# Editing an antibody Fv against a TonB C-terminal domain

The target is a TonB C-terminal domain-containing protein from Hymenobacter sp. DG25B: MRQNYQTYQSLASTVTLRFRIIIMPDGSIKSSDLLDKEFSTDGTEYSSESSLLLEKEARKAIGTLRFAPANRQDTLLLPMKFNIQ

The starting antibody Fv is: VH: EVQLQESGPSLVKPSQTLSLTCSVTGDSVTNFGWSWIRKFPGNKLEYMGYISISGRTYYHPSLKSRISITRDTSKNQYYLQLNSVTTEDTATYYCARYFGDYWGQGTSVTVSS VL: DIVLTQSPATLSVTPGDSVSLSCRASQSIDDELHWYQQKSHESPRLLIKYASQSLSGIPSRFSGSGSGTDFTLSINSVETEDFGMYFCQQRASDPYTFGGGTKLEIK

The predicted pose of the binder on its target:
């Protein structure tokens, strides 16, 4: 399963949210941080009601991830791309 | 360990272009989106603009006609250019990671004849 | 533009007091309100994100609450290093905006 959950469609615009997830050796999430927010259309907006809801859904989805224990702290870079109406 | 440092002139004459540099250490400029934010006399903060990881830029509507944000990945820096300044542009200018998650030290700029 | 109104403009307290700082948004911003501290001669520091989420390295005496339009930053038992400016920021709608600030000062 790919680390990014892309569903590519021929749509007018998208938003990409890029997260950094820090995973403790026991597999629990230490932190998740937004590193970047980017719309596919040229820069008239970096926020909308649709993108706000998608951001909340992305944070919720990250909260459901489960990771196997390991010998060290790990970093996961996770781009999540969404279509915008 | 991350350090953001603004540099540039402290005094700029009206109608000139204000040019500022943000030097990033401890992180790569290509790993985050980056902002410019300024604080006017009287403690009013204004969000100026953003450059994404892919280099796309987004500007405050009131500044769109005279602002430019760029970056140089080989120097690990990003830049603010503000054209046609007036005394209303007198402020402390900050670079910031993402939309304010971490801030530089700030640089005071006065626009005066 | 979304206007954030912070009150009071100045809050004078004695160390050890517990205080609440208000931020009111001109329209609903759900949980996209973020709090900053700026001490004299320092850069702003993010204290609370998403209205109530704590951050590593921020003292537990700082907490945030609220959603929609009414938000509160609470400081339980103010310490001398807490004096300075406090700002709220919304990231719900373009352009992102800040409140006018509350100055926390020693009585």

The site combines strands, which carry Arg18, Arg20 and the stretch from Ser32 to Phe39, with a helical surface running from Glu45 to Arg59. Antibody residues are always labelled heavy or light, and all others belong to the target. Numbering is sequential along each chain and follows no antibody scheme.

All structures and outcomes are computed, not measured: each effect comes from comparing the scores of predicted interfaces. Every step starts from the template, the best design so far.

## Step 1: heavy N31A + heavy F32V + light D94Q

Heavy Asn31 grazes Leu35, heavy Phe32 rests on Arg20 and Leu35, and light Asp94 hydrogen-bonds to the backbone of Tyr46 and Ser47, close to the like-charged Glu45. The variant scores level with the template, which stays. Heavy Val32 keeps only Leu35, while light Gln94 merely brushes Asp42 and Thr44. Relief of charge repulsion may offset the lost contacts.

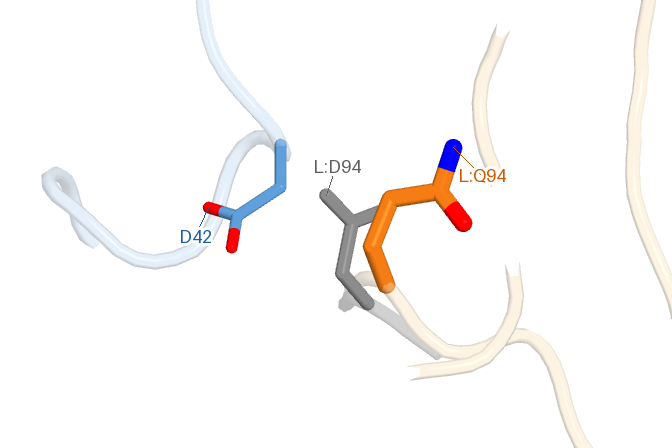
Light D94Q near Asp42, with the old binder laid onto the new pose; the old side chain is gray, the new one orange and the target blue. Throughout, dashed lines are the polar contacts of just the one model drawn; the text counts only contacts that most of the models share.

## Step 2: heavy Y98R + heavy F99L + heavy D101I

Heavy Tyr98 lies across Leu34, Leu35 and Asp36, heavy Phe99 meets Tyr46, and heavy Asp101 grazes Leu34. The modelled interface deteriorates. Heavy Arg98 forms a salt bridge with Asp36, but the antibody adopts a different pose, perhaps because two aromatic supports are gone.

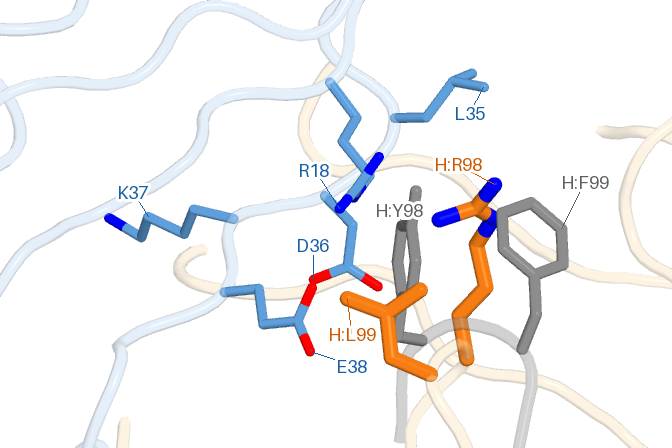
Heavy Y98R + F99L near Leu35, Asp36 and Glu38, with the old binder laid onto the new pose.

## Step 3: heavy F32M + light D94E + light P95I

Heavy Phe32 covers Arg20 and Leu35, light Asp94 engages Glu45 through Ser47, and light Pro95 skims Tyr46. The predicted effect is negative. Heavy Met32 loses Arg20, and light Ile95 has no steady partner. Light Glu94 keeps the negative charge without the hydrogen bonds, probably a poor exchange.

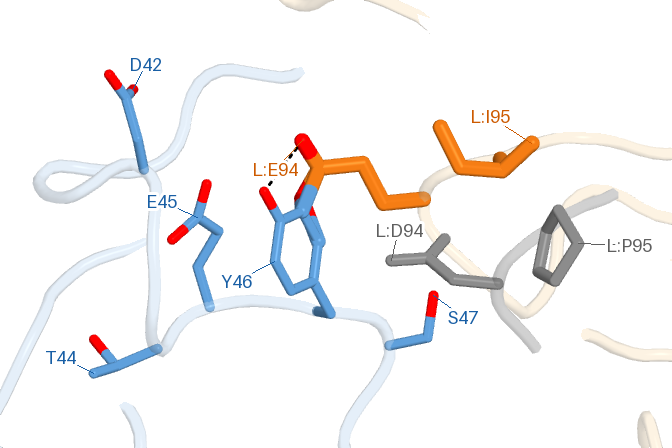
Light D94E + P95I beside Glu45, Tyr46 and Ser47.

## Step 4: heavy Y50K + light D31H

Heavy Tyr50 hydrogen-bonds to Asp36 and the Lys37 backbone, and light Asp31 pairs with Arg59. This variant scores far below the template. Heavy Lys50 makes a salt bridge to Asp36, but light His31 loses Arg59 and the pose shifts. The new ion pair apparently cannot replace the ring and the old pair.

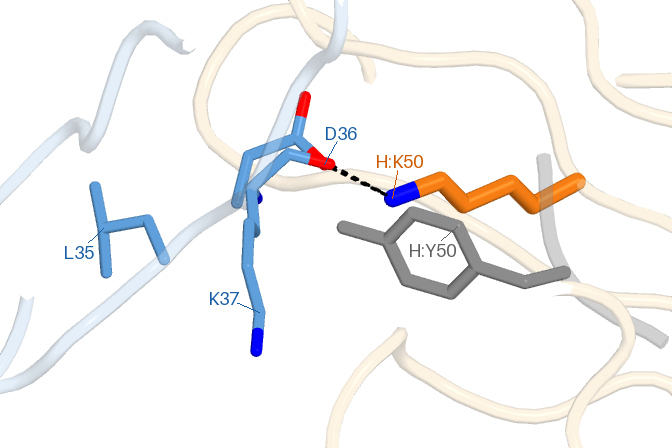
Heavy Y50K beside Asp36 and Lys37.

## Step 5: light A92Y + light P95Y + light Y96D

Light Ala92 bonds through its backbone to Ser47, light Pro95 skims Tyr46, and light Tyr96 lies against both. The combination is computed to be strongly unfavorable. No reliable pose emerges, leaving no contacts to explain why.

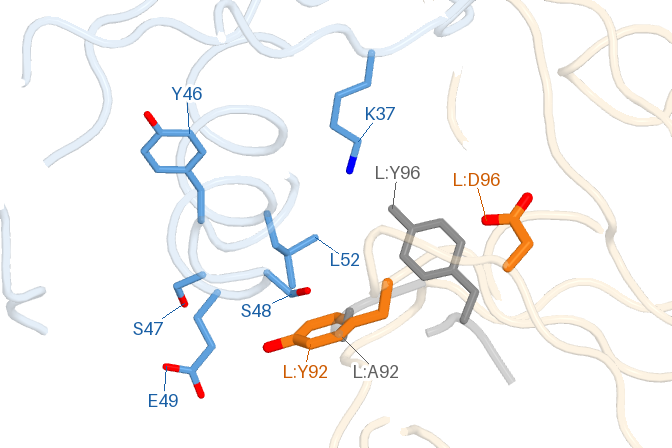
Light A92Y + Y96D near Tyr46, Ser47 and Leu52.

## Step 6: heavy F32Y + heavy G33Y + heavy R97Q

Heavy Phe32 touches Arg20 and Leu35, heavy Gly33 shares a backbone hydrogen bond with Leu35, and heavy Arg97 sits near the like-charged Arg20. The predicted effect is sharply negative, and the pose becomes uncertain. A ring replacing glycine could obstruct the close backbone approach, though that edit is not isolated.

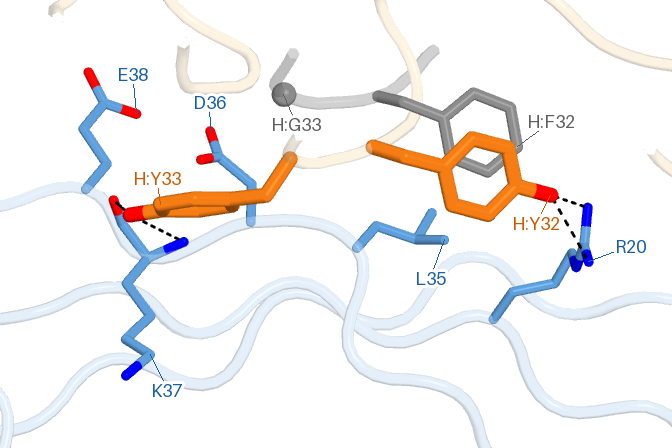
Heavy G33Y + F32Y near Arg20 and Leu35.

## Step 7: light Q53T + light D94F

Light Gln53 has no steady contact, while light Asp94 touches Glu45 through Ser47. The modelled interface improves, and this variant becomes the template. Light Thr53 still has no partner, but light Phe94 rests on Glu45. Replacing repulsion with aromatic packing is the likely benefit, since neutral glutamine gave no net gain in step 1, although both came with other edits.

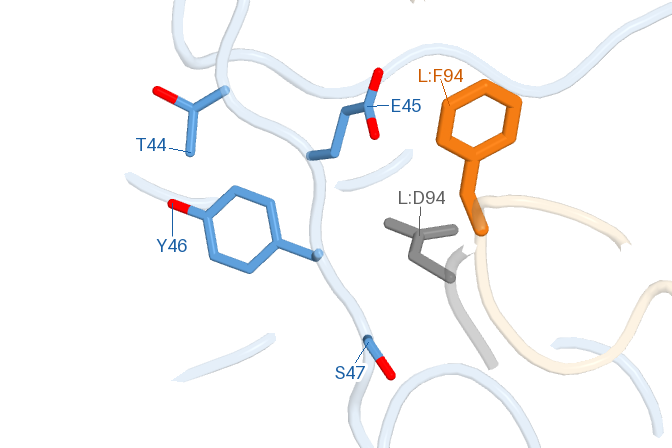
Light D94F beside Glu45 and Tyr46.

## Step 8: heavy R56Y + heavy Y98W + light F94D

Heavy Arg56 pairs with Glu38 and bonds to the backbone of Phe39 and Ser40. Heavy Tyr98 spans Leu34 through Asp36, and light Phe94 meets Glu45. The result is far inferior by the score, with no dependable pose. Losing a positive charge and restoring a negative one may both be costly near these glutamates.

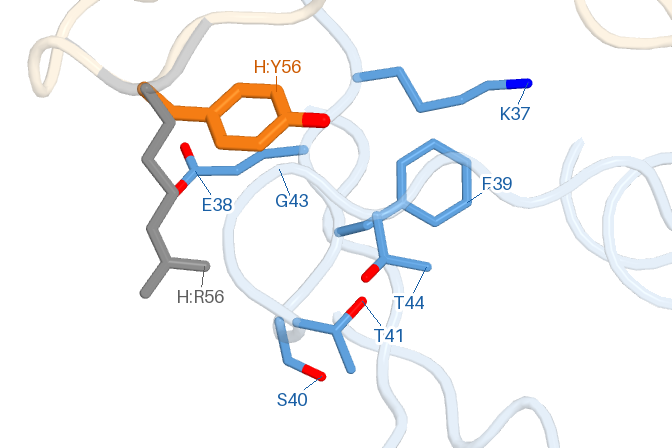
Heavy R56Y near Glu38, Phe39 and Ser40, with the variant laid onto the earlier design's pose.

## Step 9: heavy Y50W + heavy I53F + heavy S54R

Heavy Tyr50 bonds to the Lys37 backbone, heavy Ile53 nestles against Arg18, Leu35 and Asp36, and heavy Ser54 bonds to Glu38. The modelled interface deteriorates greatly. Yet heavy Trp50 adds Phe39, heavy Phe53 reaches Thr16, and heavy Arg54 pairs with Glu38. These gains do not explain the decline; three larger side chains may crowd the strands.

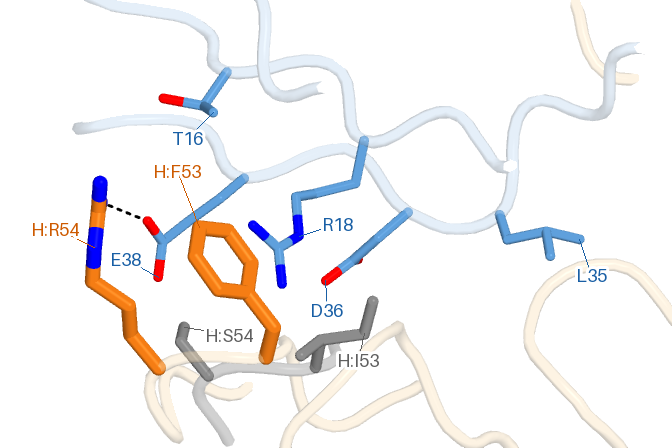
Heavy I53F + S54R near Thr16, Arg18 and Glu38.

## Step 10: heavy F32D + heavy R56K + light E32N

Heavy Phe32 leans on Arg20 and Leu35, heavy Arg56 engages Glu38 through Ser40, and light Glu32 touches Leu52 near the like-charged Glu55. The set is computed to be favorable and is carried forward. Heavy Asp32 forms a salt bridge with Arg20, and light Asn32 hydrogen-bonds to Glu55. Heavy Lys56 still touches Glu38 and Phe39, without the salt bridge. Better charge matching at Arg20 and Glu55 probably outweighs that loss.

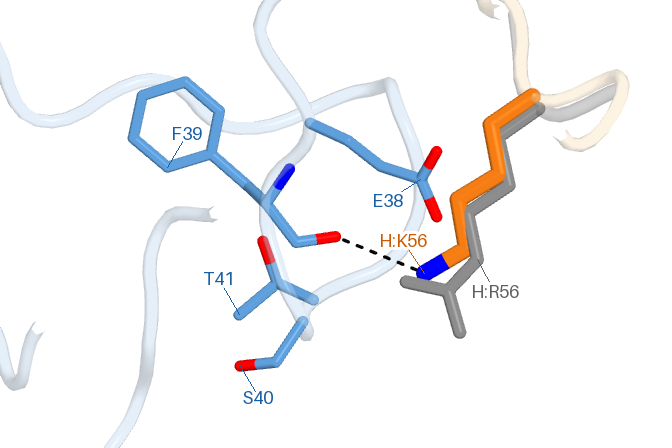
Heavy R56K beside Glu38 and Phe39.

## Step 11: heavy S52N + light S93I

Heavy Ser52 touches Asp36 and bonds to Glu38, whereas light Ser93 has no steady partner. The variant scores below the template. Heavy Asn52 bonds to both acids and light Ile93 reaches Glu49, but hydrogen bonds to the Leu35 and Lys37 backbone disappear. Those may matter more than the added side-chain contacts.

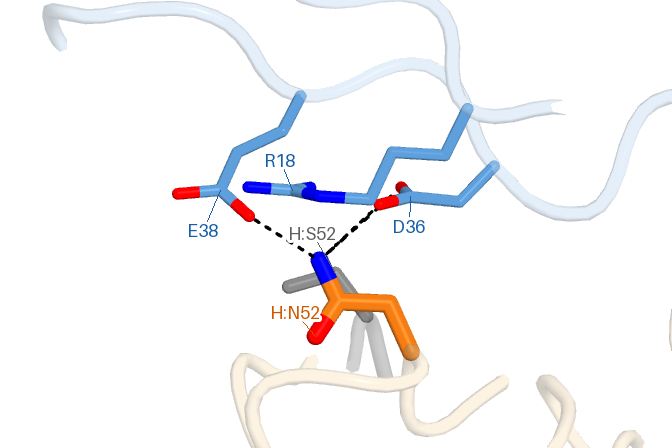
Heavy S52N beside Asp36 and Glu38.

## Step 12: heavy F99S + light A92G + light S93R

Heavy Phe99 now contacts Leu34, light Ala92 contacts Leu52, and light Ser93 remains free. The predicted effect is positive, giving a new template. All three new residues touch the target only lightly, with light Arg93 near Glu49. Elsewhere, heavy Tyr59 gains a backbone hydrogen bond to Tyr46, and heavy Pro61 packs against that residue. Trimming two side chains may let the antibody settle better.

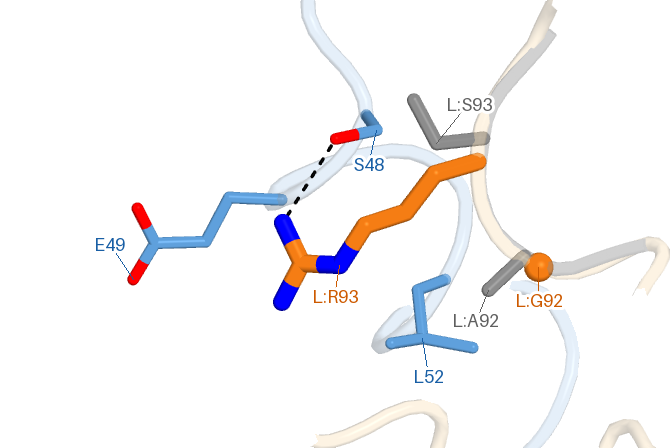
Light S93R + A92G near Glu49 and Leu52.

## Step 13: heavy D32F + heavy I53R + light G92L

Heavy Asp32 pairs with Arg20, heavy Ile53 touches Arg18, Leu35 and Asp36, and light Gly92 brushes Lys37 and Leu52. These edits are computed to be very unfavorable. The salt bridge goes, heavy Arg53 brings positive charge beside Arg18, and light Leu92 presses on Leu52. Heavy Tyr59 and heavy Pro61 also lose Tyr46, so both charge and fit may suffer.

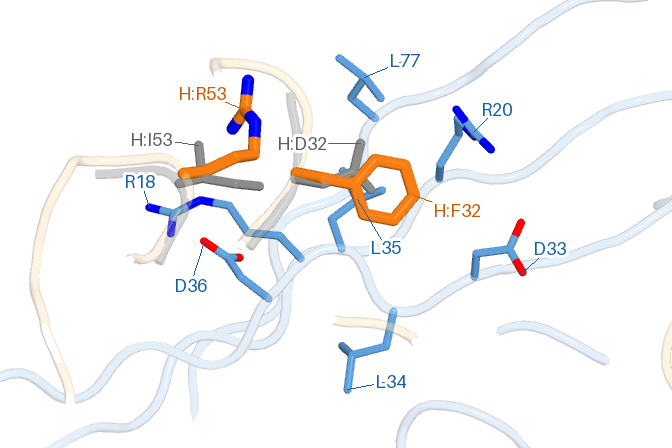
Heavy I53R + D32F near Arg18, Arg20 and Leu35.

## Step 14: heavy G33N + heavy S54R + light D31Y

Heavy Gly33 bonds to the Leu35 backbone, heavy Ser54 to Glu38, and light Asp31 pairs with Arg59. The variant falls far below the template in score, and the pose shifts. Heavy Asn33 still bonds to Leu35, and heavy Arg54 pairs with Asp36 and Glu38 but approaches Arg18. That repulsion, and the failure of light Tyr31 to hold Arg59, plausibly contribute.

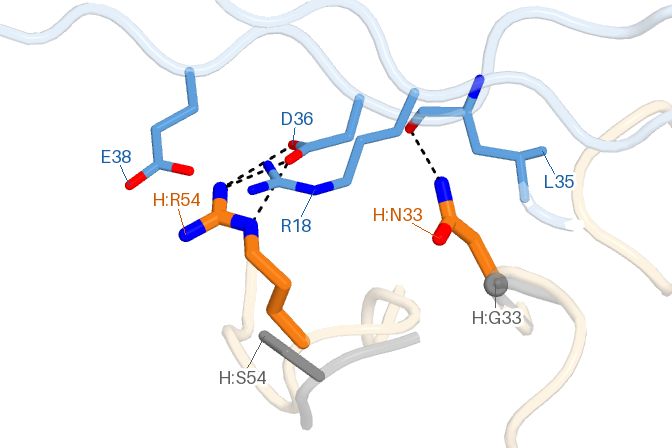
Heavy S54R + G33N near Arg18, Leu35 and Glu38, with the old binder laid onto the new pose.

## Step 15: heavy Y50Q + heavy S52Y + light G92Y

Heavy Tyr50 bonds to the Lys37 backbone, heavy Ser52 contacts Asp36 and Glu38, and light Gly92 skims Lys37 and Leu52. The modelled interface deteriorates severely. Heavy Gln50 and heavy Tyr52 both bond to Tyr46, while light Tyr92 meets Leu52. Hydrogen bonds to Leu35, Lys37 and Glu38 vanish, suggesting a disrupted fit along the strand.

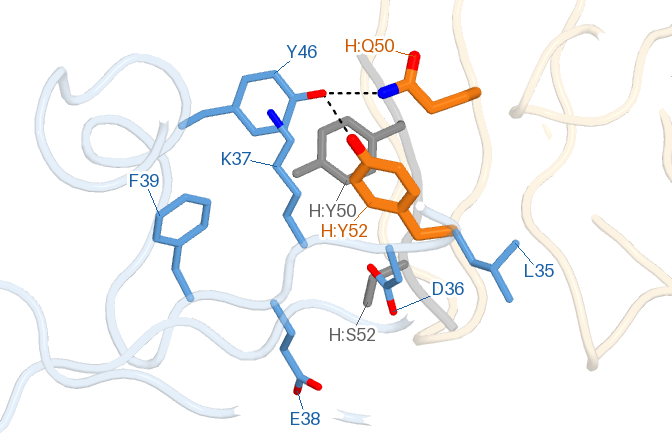
Heavy S52Y + Y50Q near Asp36, Lys37 and Tyr46.

## Step 16: heavy S54N + light N32K + light G92V

Heavy Ser54 bonds to Glu38, light Asn32 bonds to Glu55 beside Leu52, and light Gly92 grazes Lys37 and Leu52. By the score, the variant is much inferior. Although lysine might seem suited to Glu55, no credible pose is found, and the cause remains unresolved.

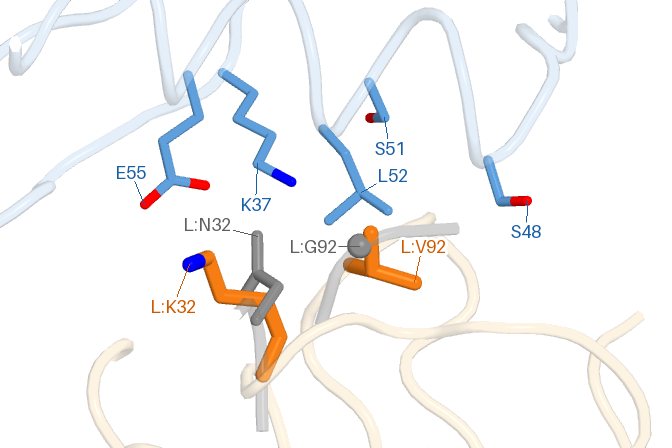
Light G92V + N32K near Leu52 and Glu55.

## Step 17: heavy Y58N + light G92R + light F94R

Heavy Tyr58 lies against Glu38, Phe39 and Glu45, light Gly92 brushes Lys37 and Leu52, and light Phe94 covers Glu45 and Tyr46. The predicted effect is strongly negative. Heavy Asn58 only grazes Phe39, light Arg92 meets Leu52, and light Arg94 turns to Phe39 and Gly43. Removing both rings probably undermines the packing around Tyr46, which heavy Tyr59 and heavy Pro61 also lose.

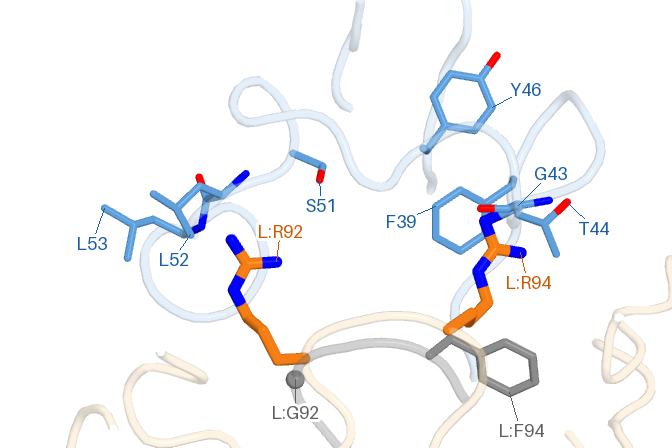
Light F94R + G92R near Phe39, Tyr46 and Leu52.

## The resulting design

The best design is the template from step 12: VH: EVQLQESGPSLVKPSQTLSLTCSVTGDSVTNDGWSWIRKFPGNKLEYMGYISISGKTYYHPSLKSRISITRDTSKNQYYLQLNSVTTEDTATYYCARYSGDYWGQGTSVTVSS VL: DIVLTQSPATLSVTPGDSVSLSCRASQSIDDNLHWYQQKSHESPRLLIKYASTSLSGIPSRFSGSGSGTDFTLSINSVETEDFGMYFCQQRGRFPYTFGGGTKLEIK

It carries heavy F32D + R56K + F99S and light E32N + Q53T + A92G + S93R + D94F. It scores far above the start and its predicted interface is confident, though actual binding is unknown.

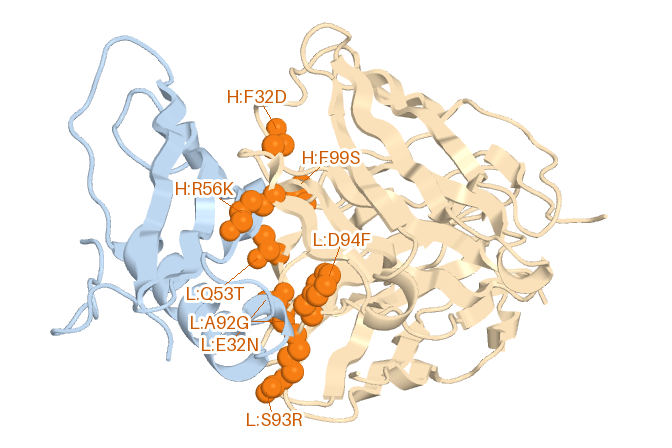
The final complex, with the target pale blue, the binder pale orange and side chains that differ from the start as orange spheres.

## What the target wants

Because edits came in groups, these preferences are inferences. Along the strand from Leu34 to Phe39, the predictions favor a close fit: heavy Gly33 for backbone pairing, small hydrogen-bonding heavy Ser52 and heavy Ser54, aliphatic heavy Ile53, and a positive side chain at heavy 56. Tyrosines at heavy 50, 58 and 98 supply backbone hydrogen bonds or packing, and an aromatic residue at light 94 suits Glu45 and Tyr46.

They also favor matched charges, with aspartates at heavy 32 and light 31 facing Arg20 and Arg59, and neutral, polar light Asn32 facing Glu55. The features to avoid are acids beside Glu45 or Glu55, arginine near Arg18, and added bulk at heavy 33, heavy 52 to 54 or light 92. A new contact is rarely predicted to help when it displaces the hydrogen bonds along the strand.